Client: The target is a plasmid stabilization system protein from Maricaulaceae: MRIELSTRAAADLRNLYLQGAEDFGILQAENYLATLEDSLRLIGEFPYAGTAGNSTDPTLRAYSVKSHRILYRIRDGSVPLIIRILHARQLPPELA

The starting nanobody, numbered sequentially along its chain, is: EVQLVESGGGLVQAGGSLRLSCVASGITISGDLMAWYRQPPGNERDWVATIDDGGTTYADSVKGRFTVSRDNAKNTLYLQMNSLEPEDTATYYCWDILDLIWGQGTLVTVSS

Consultant: Every structure and outcome here is a computed prediction, not a measurement.

Client: The binder's Gly55, in CDR2, has no steady target contact. What happens to binding with G55S?

Consultant: It is predicted to improve, making this design the current lead. Ser55 has no steady contact either, so the contacts don't explain the gain.

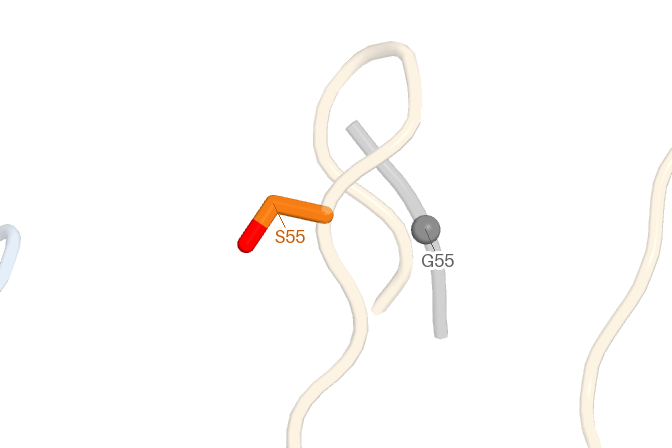
G55S, with old side chains gray, new ones orange and target residues blue, though none is near enough to draw here. Only one of the repeated predictions is pictured each time, with dashes for its possible hydrogen bonds; the text follows the consensus of the predictions, so the two can differ.

Client: In CDR3, Leu100 rests against the target's Leu86 and Pro92. Any binding penalty from L100K?

Consultant: A large one is predicted, and no reliable binding arrangement emerges. A positive charge may be unwelcome on that nonpolar patch.

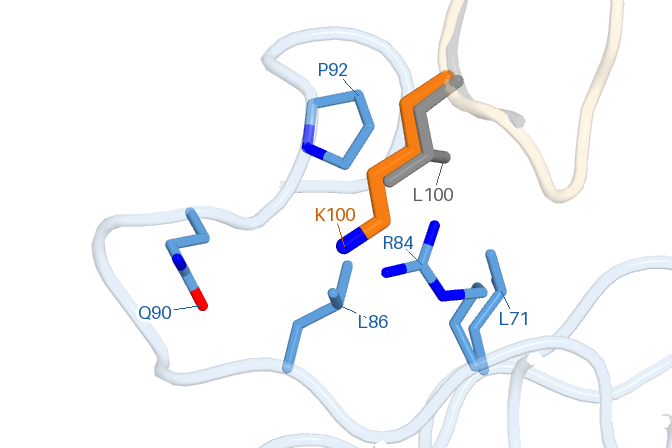
L100K laid onto the earlier pose, near the target's Leu86 and Pro92.

Client: CDR3's Leu98 lies against the target's Arg8 and makes a backbone hydrogen bond with Arg84. How would binding shift with L98T?

Consultant: It is expected to strengthen, so we keep it. Thr98 preserves both contacts, while the binder's Trp95 gains the target's Glu94 and Ile97 leaves the target's Ile83. A compact side chain may let the loop settle better.

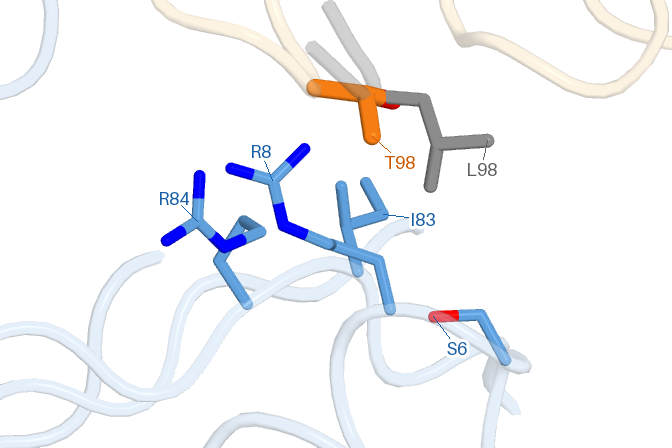
L98T beside the target's Arg8, Ile83 and Arg84.

Client: Next door, Asp99 forms a salt bridge with the target's Arg8. What does D99Y do to affinity?

Consultant: It sharply reduces predicted affinity, leaving no trustworthy pose. A neutral ring cannot form that salt bridge, which is the likely cause.

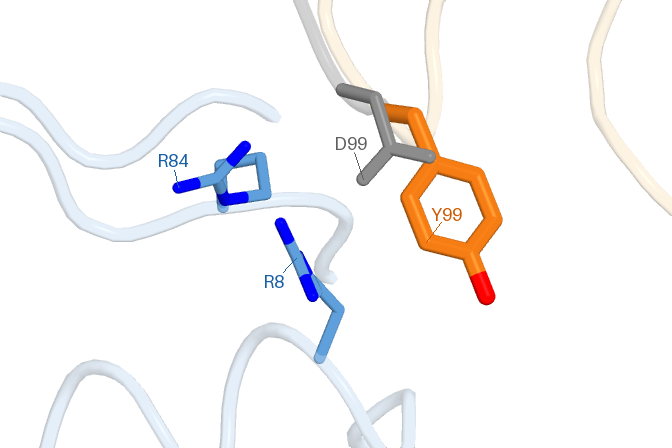
D99Y with the target's Arg8 and Arg84.

Client: Leu33, in CDR1, contacts the target's Leu60, Arg73 and Ile83. Is L33M a gain or a loss?

Consultant: A large predicted loss. Met33 keeps Arg73 and Ile83 but misses Leu60. That modest difference hardly explains the drop; perhaps a longer, flexible chain fits poorly.

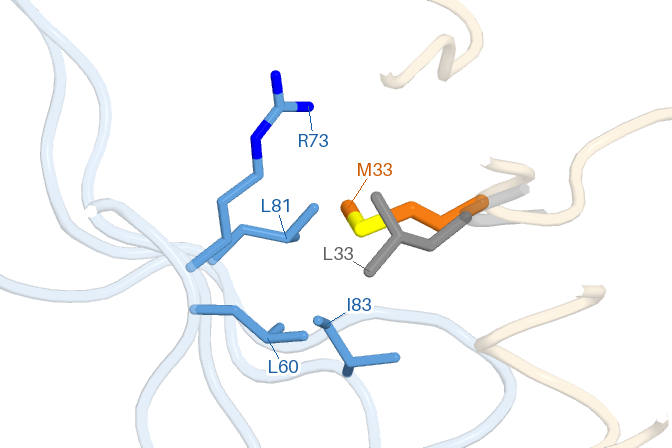
L33M among the target's Leu60, Arg73 and Ile83.

Client: Thr98 touches the target's Arg8 and bonds through its backbone with Arg84. Does T98E retain, exceed or fall short of the current lead's binding?

Consultant: It falls far short in the prediction. Glu98 keeps both contacts and adds the target's Ile83, but forms no salt bridge, and the binder's Trp95 loses Glu94. An unpaired charge beside nonpolar Ile83 may be costly.

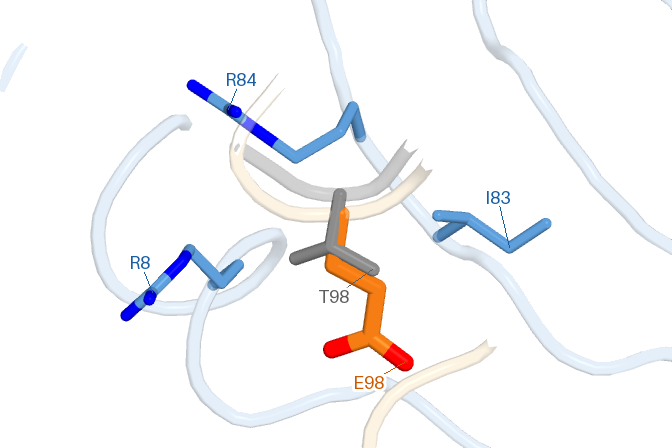
T98E near the target's Arg8, Ile83 and Arg84.

Client: CDR2's Thr50 hydrogen-bonds to the target's Asp57 and leans on Arg73. What happens with T50D?

Consultant: Predicted binding gets weaker. Asp50 puts a negative charge near Asp57, and repulsion probably outweighs a new hydrogen bond from the binder's Tyr37 to the target's Ser55.

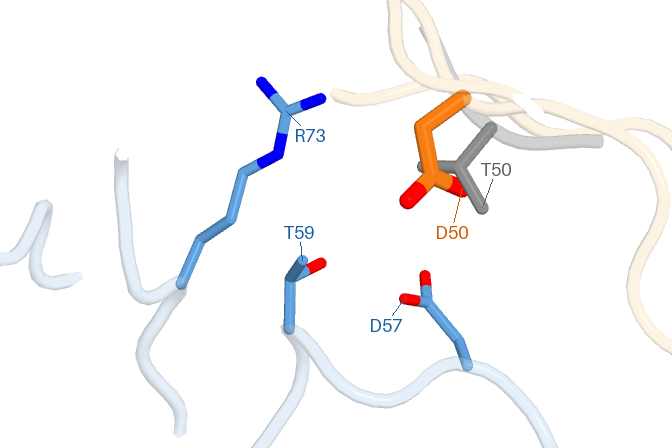
T50D with the target's Asp57 and Arg73.

Client: Back to Asp99, the partner of the target's Arg8. Is there a penalty for D99W?

Consultant: Yes, a heavy predicted penalty, with no dependable pose. As with tyrosine, aromatic bulk apparently cannot replace the negative charge.

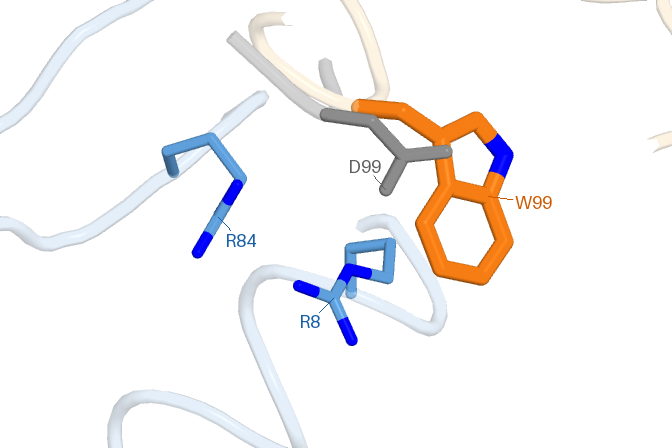
D99W beside the target's Arg8 and Arg84.

Client: How would binding shift if Leu100, on the target's Leu86 and Pro92, took the substitution L100H?

Consultant: It is expected to weaken. His100 keeps Pro92 but loses Leu86, so a flat, polar ring may suit this patch less well.

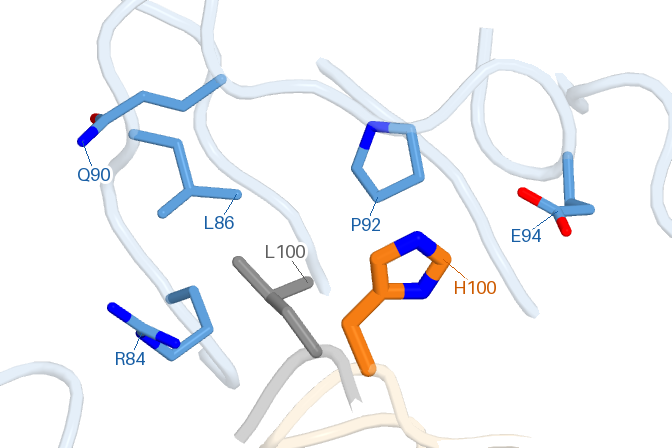
L100H near the target's Leu86, Pro92 and Glu94.

Client: Gly54 in CDR2 makes no lasting contact. What does G54K do to affinity?

Consultant: It raises predicted affinity, giving a new lead. Lys54 forms a salt bridge with the target's Glu4, though it also nears the like-charged Arg75. The binder's Asp52 now pairs with Arg75, and Asp46 hydrogen-bonds to the target's Thr56. The gain could come from these neighboring adjustments as much as from the lysine's charge.

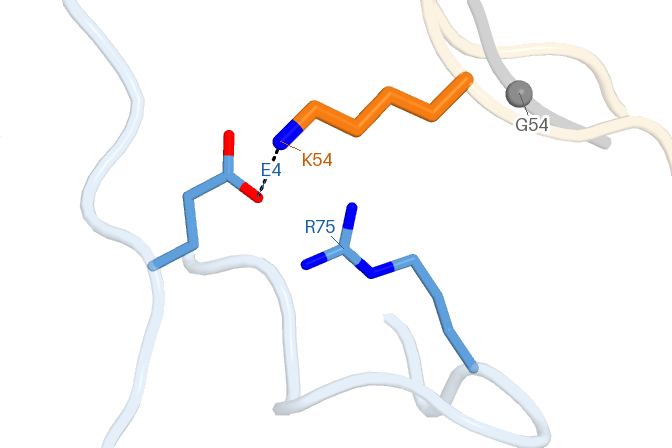
G54K with the target's Glu4 and Arg75.

Client: Leu100 still covers the target's Leu86 and Pro92. Is L100A a gain or a loss?

Consultant: A predicted loss. Ala100 only grazes Pro92 and misses Leu86. Reduced packing may contribute, though it need not be the whole explanation.

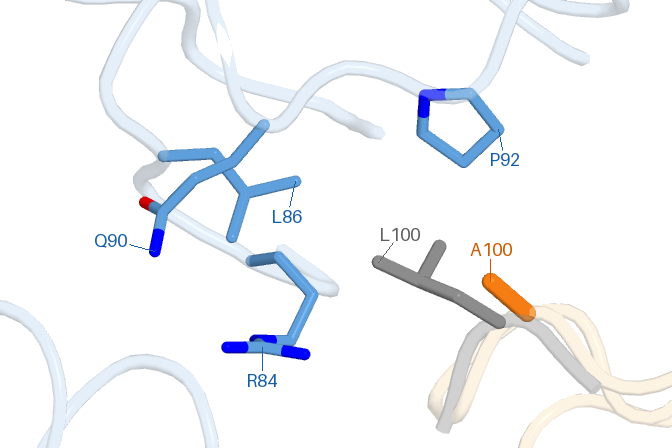
L100A facing the target's Leu86 and Pro92.

Client: Leu33 now touches the target's Arg73 and Ile83. How does L33E compare with the current lead?

Consultant: Its predicted binding falls short. Glu33 forms a salt bridge with Arg73 and contacts the target's Leu81 and Ile83. The binder's Trp95 trades Glu94 for Leu60, while Asp46 and Thr50 lose hydrogen bonds to the target's Thr56 and Arg73. A charge among nonpolar residues probably costs more than the bridge repays.

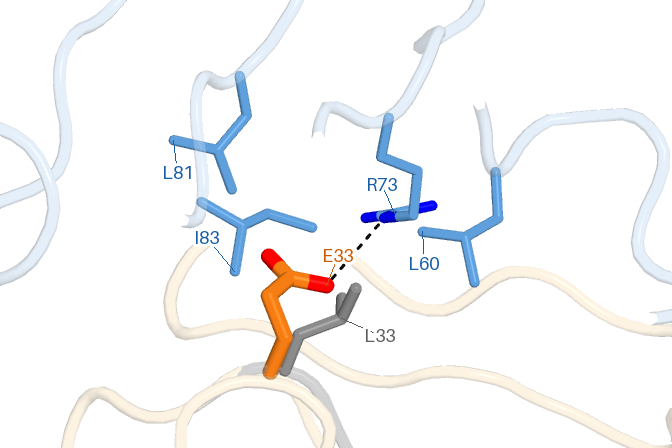
L33E among the target's Arg73, Leu81 and Ile83.

Client: CDR2's Asp52 pairs with the target's Arg73 and Arg75 and touches Leu81. What happens with D52N?

Consultant: Predicted binding gets much weaker, and the pose shifts. Asn52 hydrogen-bonds to the target's Ser55 instead, while the binder's Tyr37 and Asp46 lose hold of the target's Ser55 and Thr56. Asparagine is nearly aspartate's shape, which suggests the charge anchors this loop.

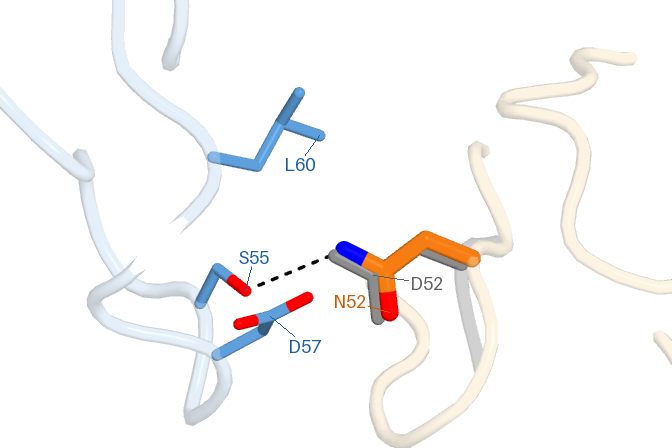
D52N with the old binder laid onto the new pose, near the target's Ser55, Asp57 and Leu60.

Client: Any penalty from D99E, where Asp99 pairs with the target's Arg8?

Consultant: None is predicted, and no bonus either, so Asp99 stays. Glu99 keeps the salt bridge, suggesting that charge matters more than exact length.

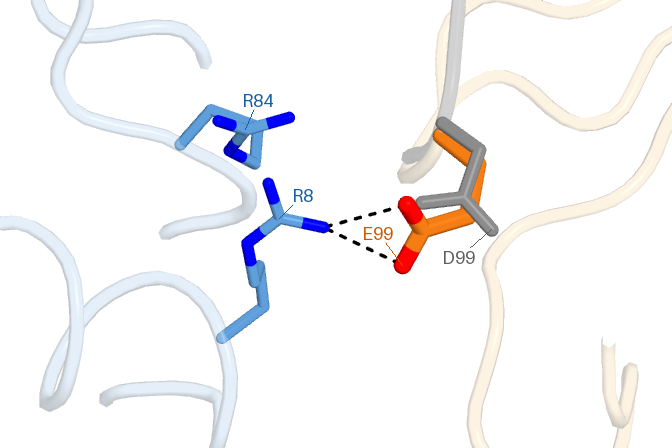
D99E with the target's Arg8 and Arg84.

Client: How would binding shift with D52Q, given Asp52's contacts with the target's Arg73, Arg75 and Leu81?

Consultant: It is expected to weaken. Gln52 merely brushes Arg73 and Leu81, and the framework rearranges its contacts with the target's Ser55 and Thr56. Both neutral amides give up the two salt bridges, the likely shared cause.

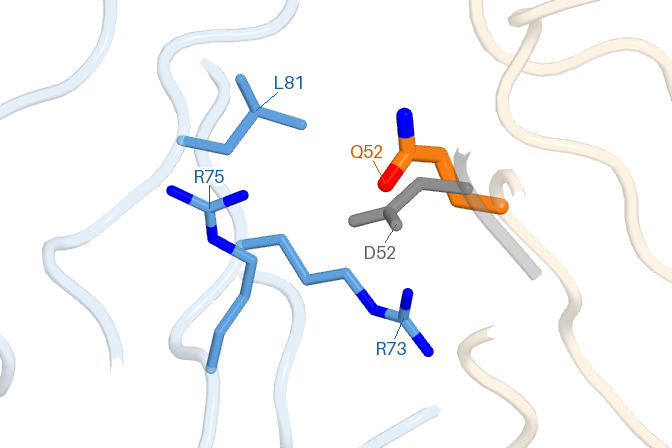
D52Q near the target's Arg73, Arg75 and Leu81.

Client: Returning to Leu33, against the target's Arg73 and Ile83, what does L33V do to affinity?

Consultant: It raises predicted affinity and becomes the current lead. Val33 touches only Ile83, but the binder's Trp95 and Ile97 reach the target's Leu60. The binder's Ser55 settles on the target's Arg75, and Lys54 no longer sits close to that like charge. A shorter nonpolar side chain may let its neighbors close in.

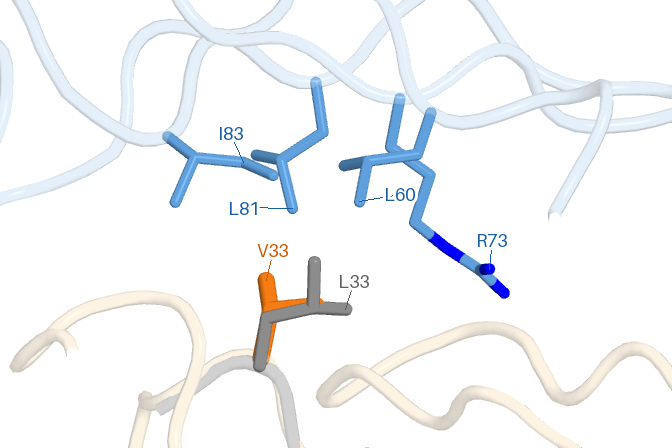
L33V among the target's Leu60, Arg73 and Ile83.

Client: Lys54 forms a salt bridge with the target's Glu4. Is K54Y a gain or a loss?

Consultant: Seemingly neither; the prediction is a wash, and Lys54 stays. Tyr54 only skims the target's Glu4 and Arg75, and the binder's Ser55 leaves Arg75. The salt bridge therefore looks dispensable.

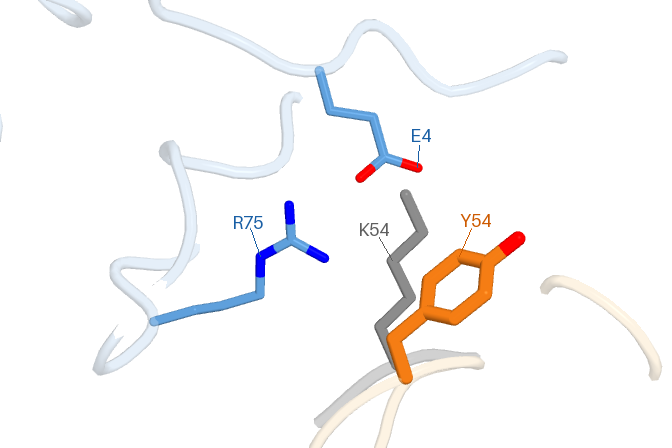
K54Y with the target's Glu4 and Arg75.

Client: Leu100 remains on the target's Leu86 and Pro92. Does L100S retain, exceed or fall short of the current lead's binding?

Consultant: It is predicted to retain it, so we leave Leu100 in place. Ser100 hardly reaches Pro92, and the binder's Trp95 loses the target's Leu95. The contacts don't explain why serine is tolerated when alanine was not, though the lead has since gained Val33.

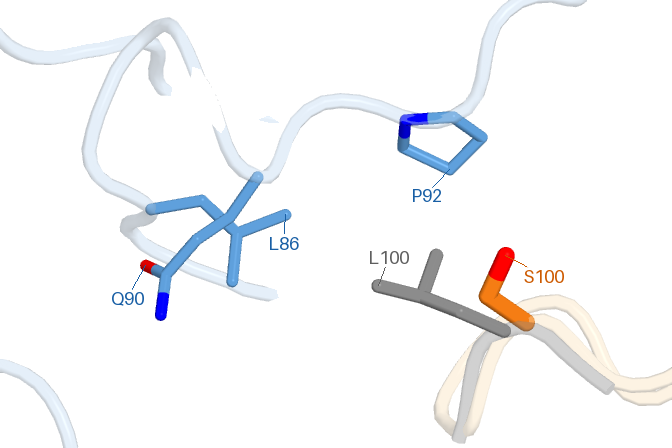
L100S facing the target's Leu86, Gln90 and Pro92.

Client: Which design is best overall?

Consultant: The one carrying L33V, G54K, G55S and L98T. It is predicted to bind far better than the start, with a confidently modelled interface: EVQLVESGGGLVQAGGSLRLSCVASGITISGDVMAWYRQPPGNERDWVATIDDKSTTYADSVKGRFTVSRDNAKNTLYLQMNSLEPEDTATYYCWDITDLIWGQGTLVTVSS

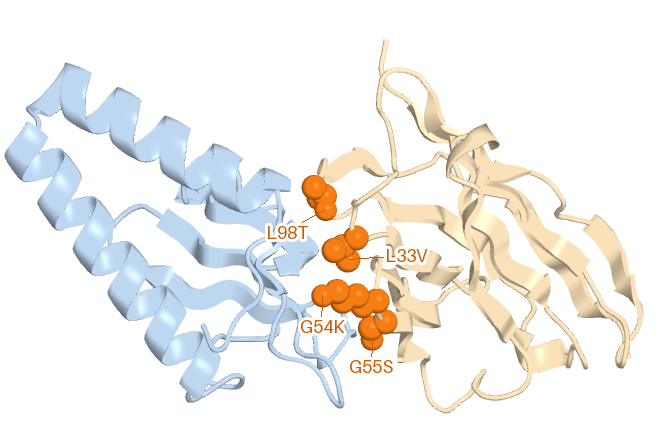
The final complex, with the target pale blue, the binder pale orange and the substituted side chains as orange spheres.

Client: What does this target want from a binder?

Consultant: The predictions favor acidic side chains facing its arginines: aspartate at binder position 52 for Arg73 and Arg75, and aspartate or glutamate at 99 for Arg8. They also favor compact, uncharged residues beside its strands, with valine at 33 against Ile83 and threonine at 98 by Arg8 and Arg84.

In CDR2, they favor threonine at 50 for the target's Asp57, serine at 55, and lysine or tyrosine at 54. Leucine at 100 covers the target's Leu86 and Pro92, though serine does about as well in the final design. The binder's Tyr37 and Trp47 hold the target's Ser55 to Pro58 loop, and Trp95 and Trp102 meet its Glu94, but these four were never varied.

The predictions argue against neutral amides at 52, aromatics at 99, acids at 33, 50 or 98, methionine at 33, and lysine, histidine or alanine at 100.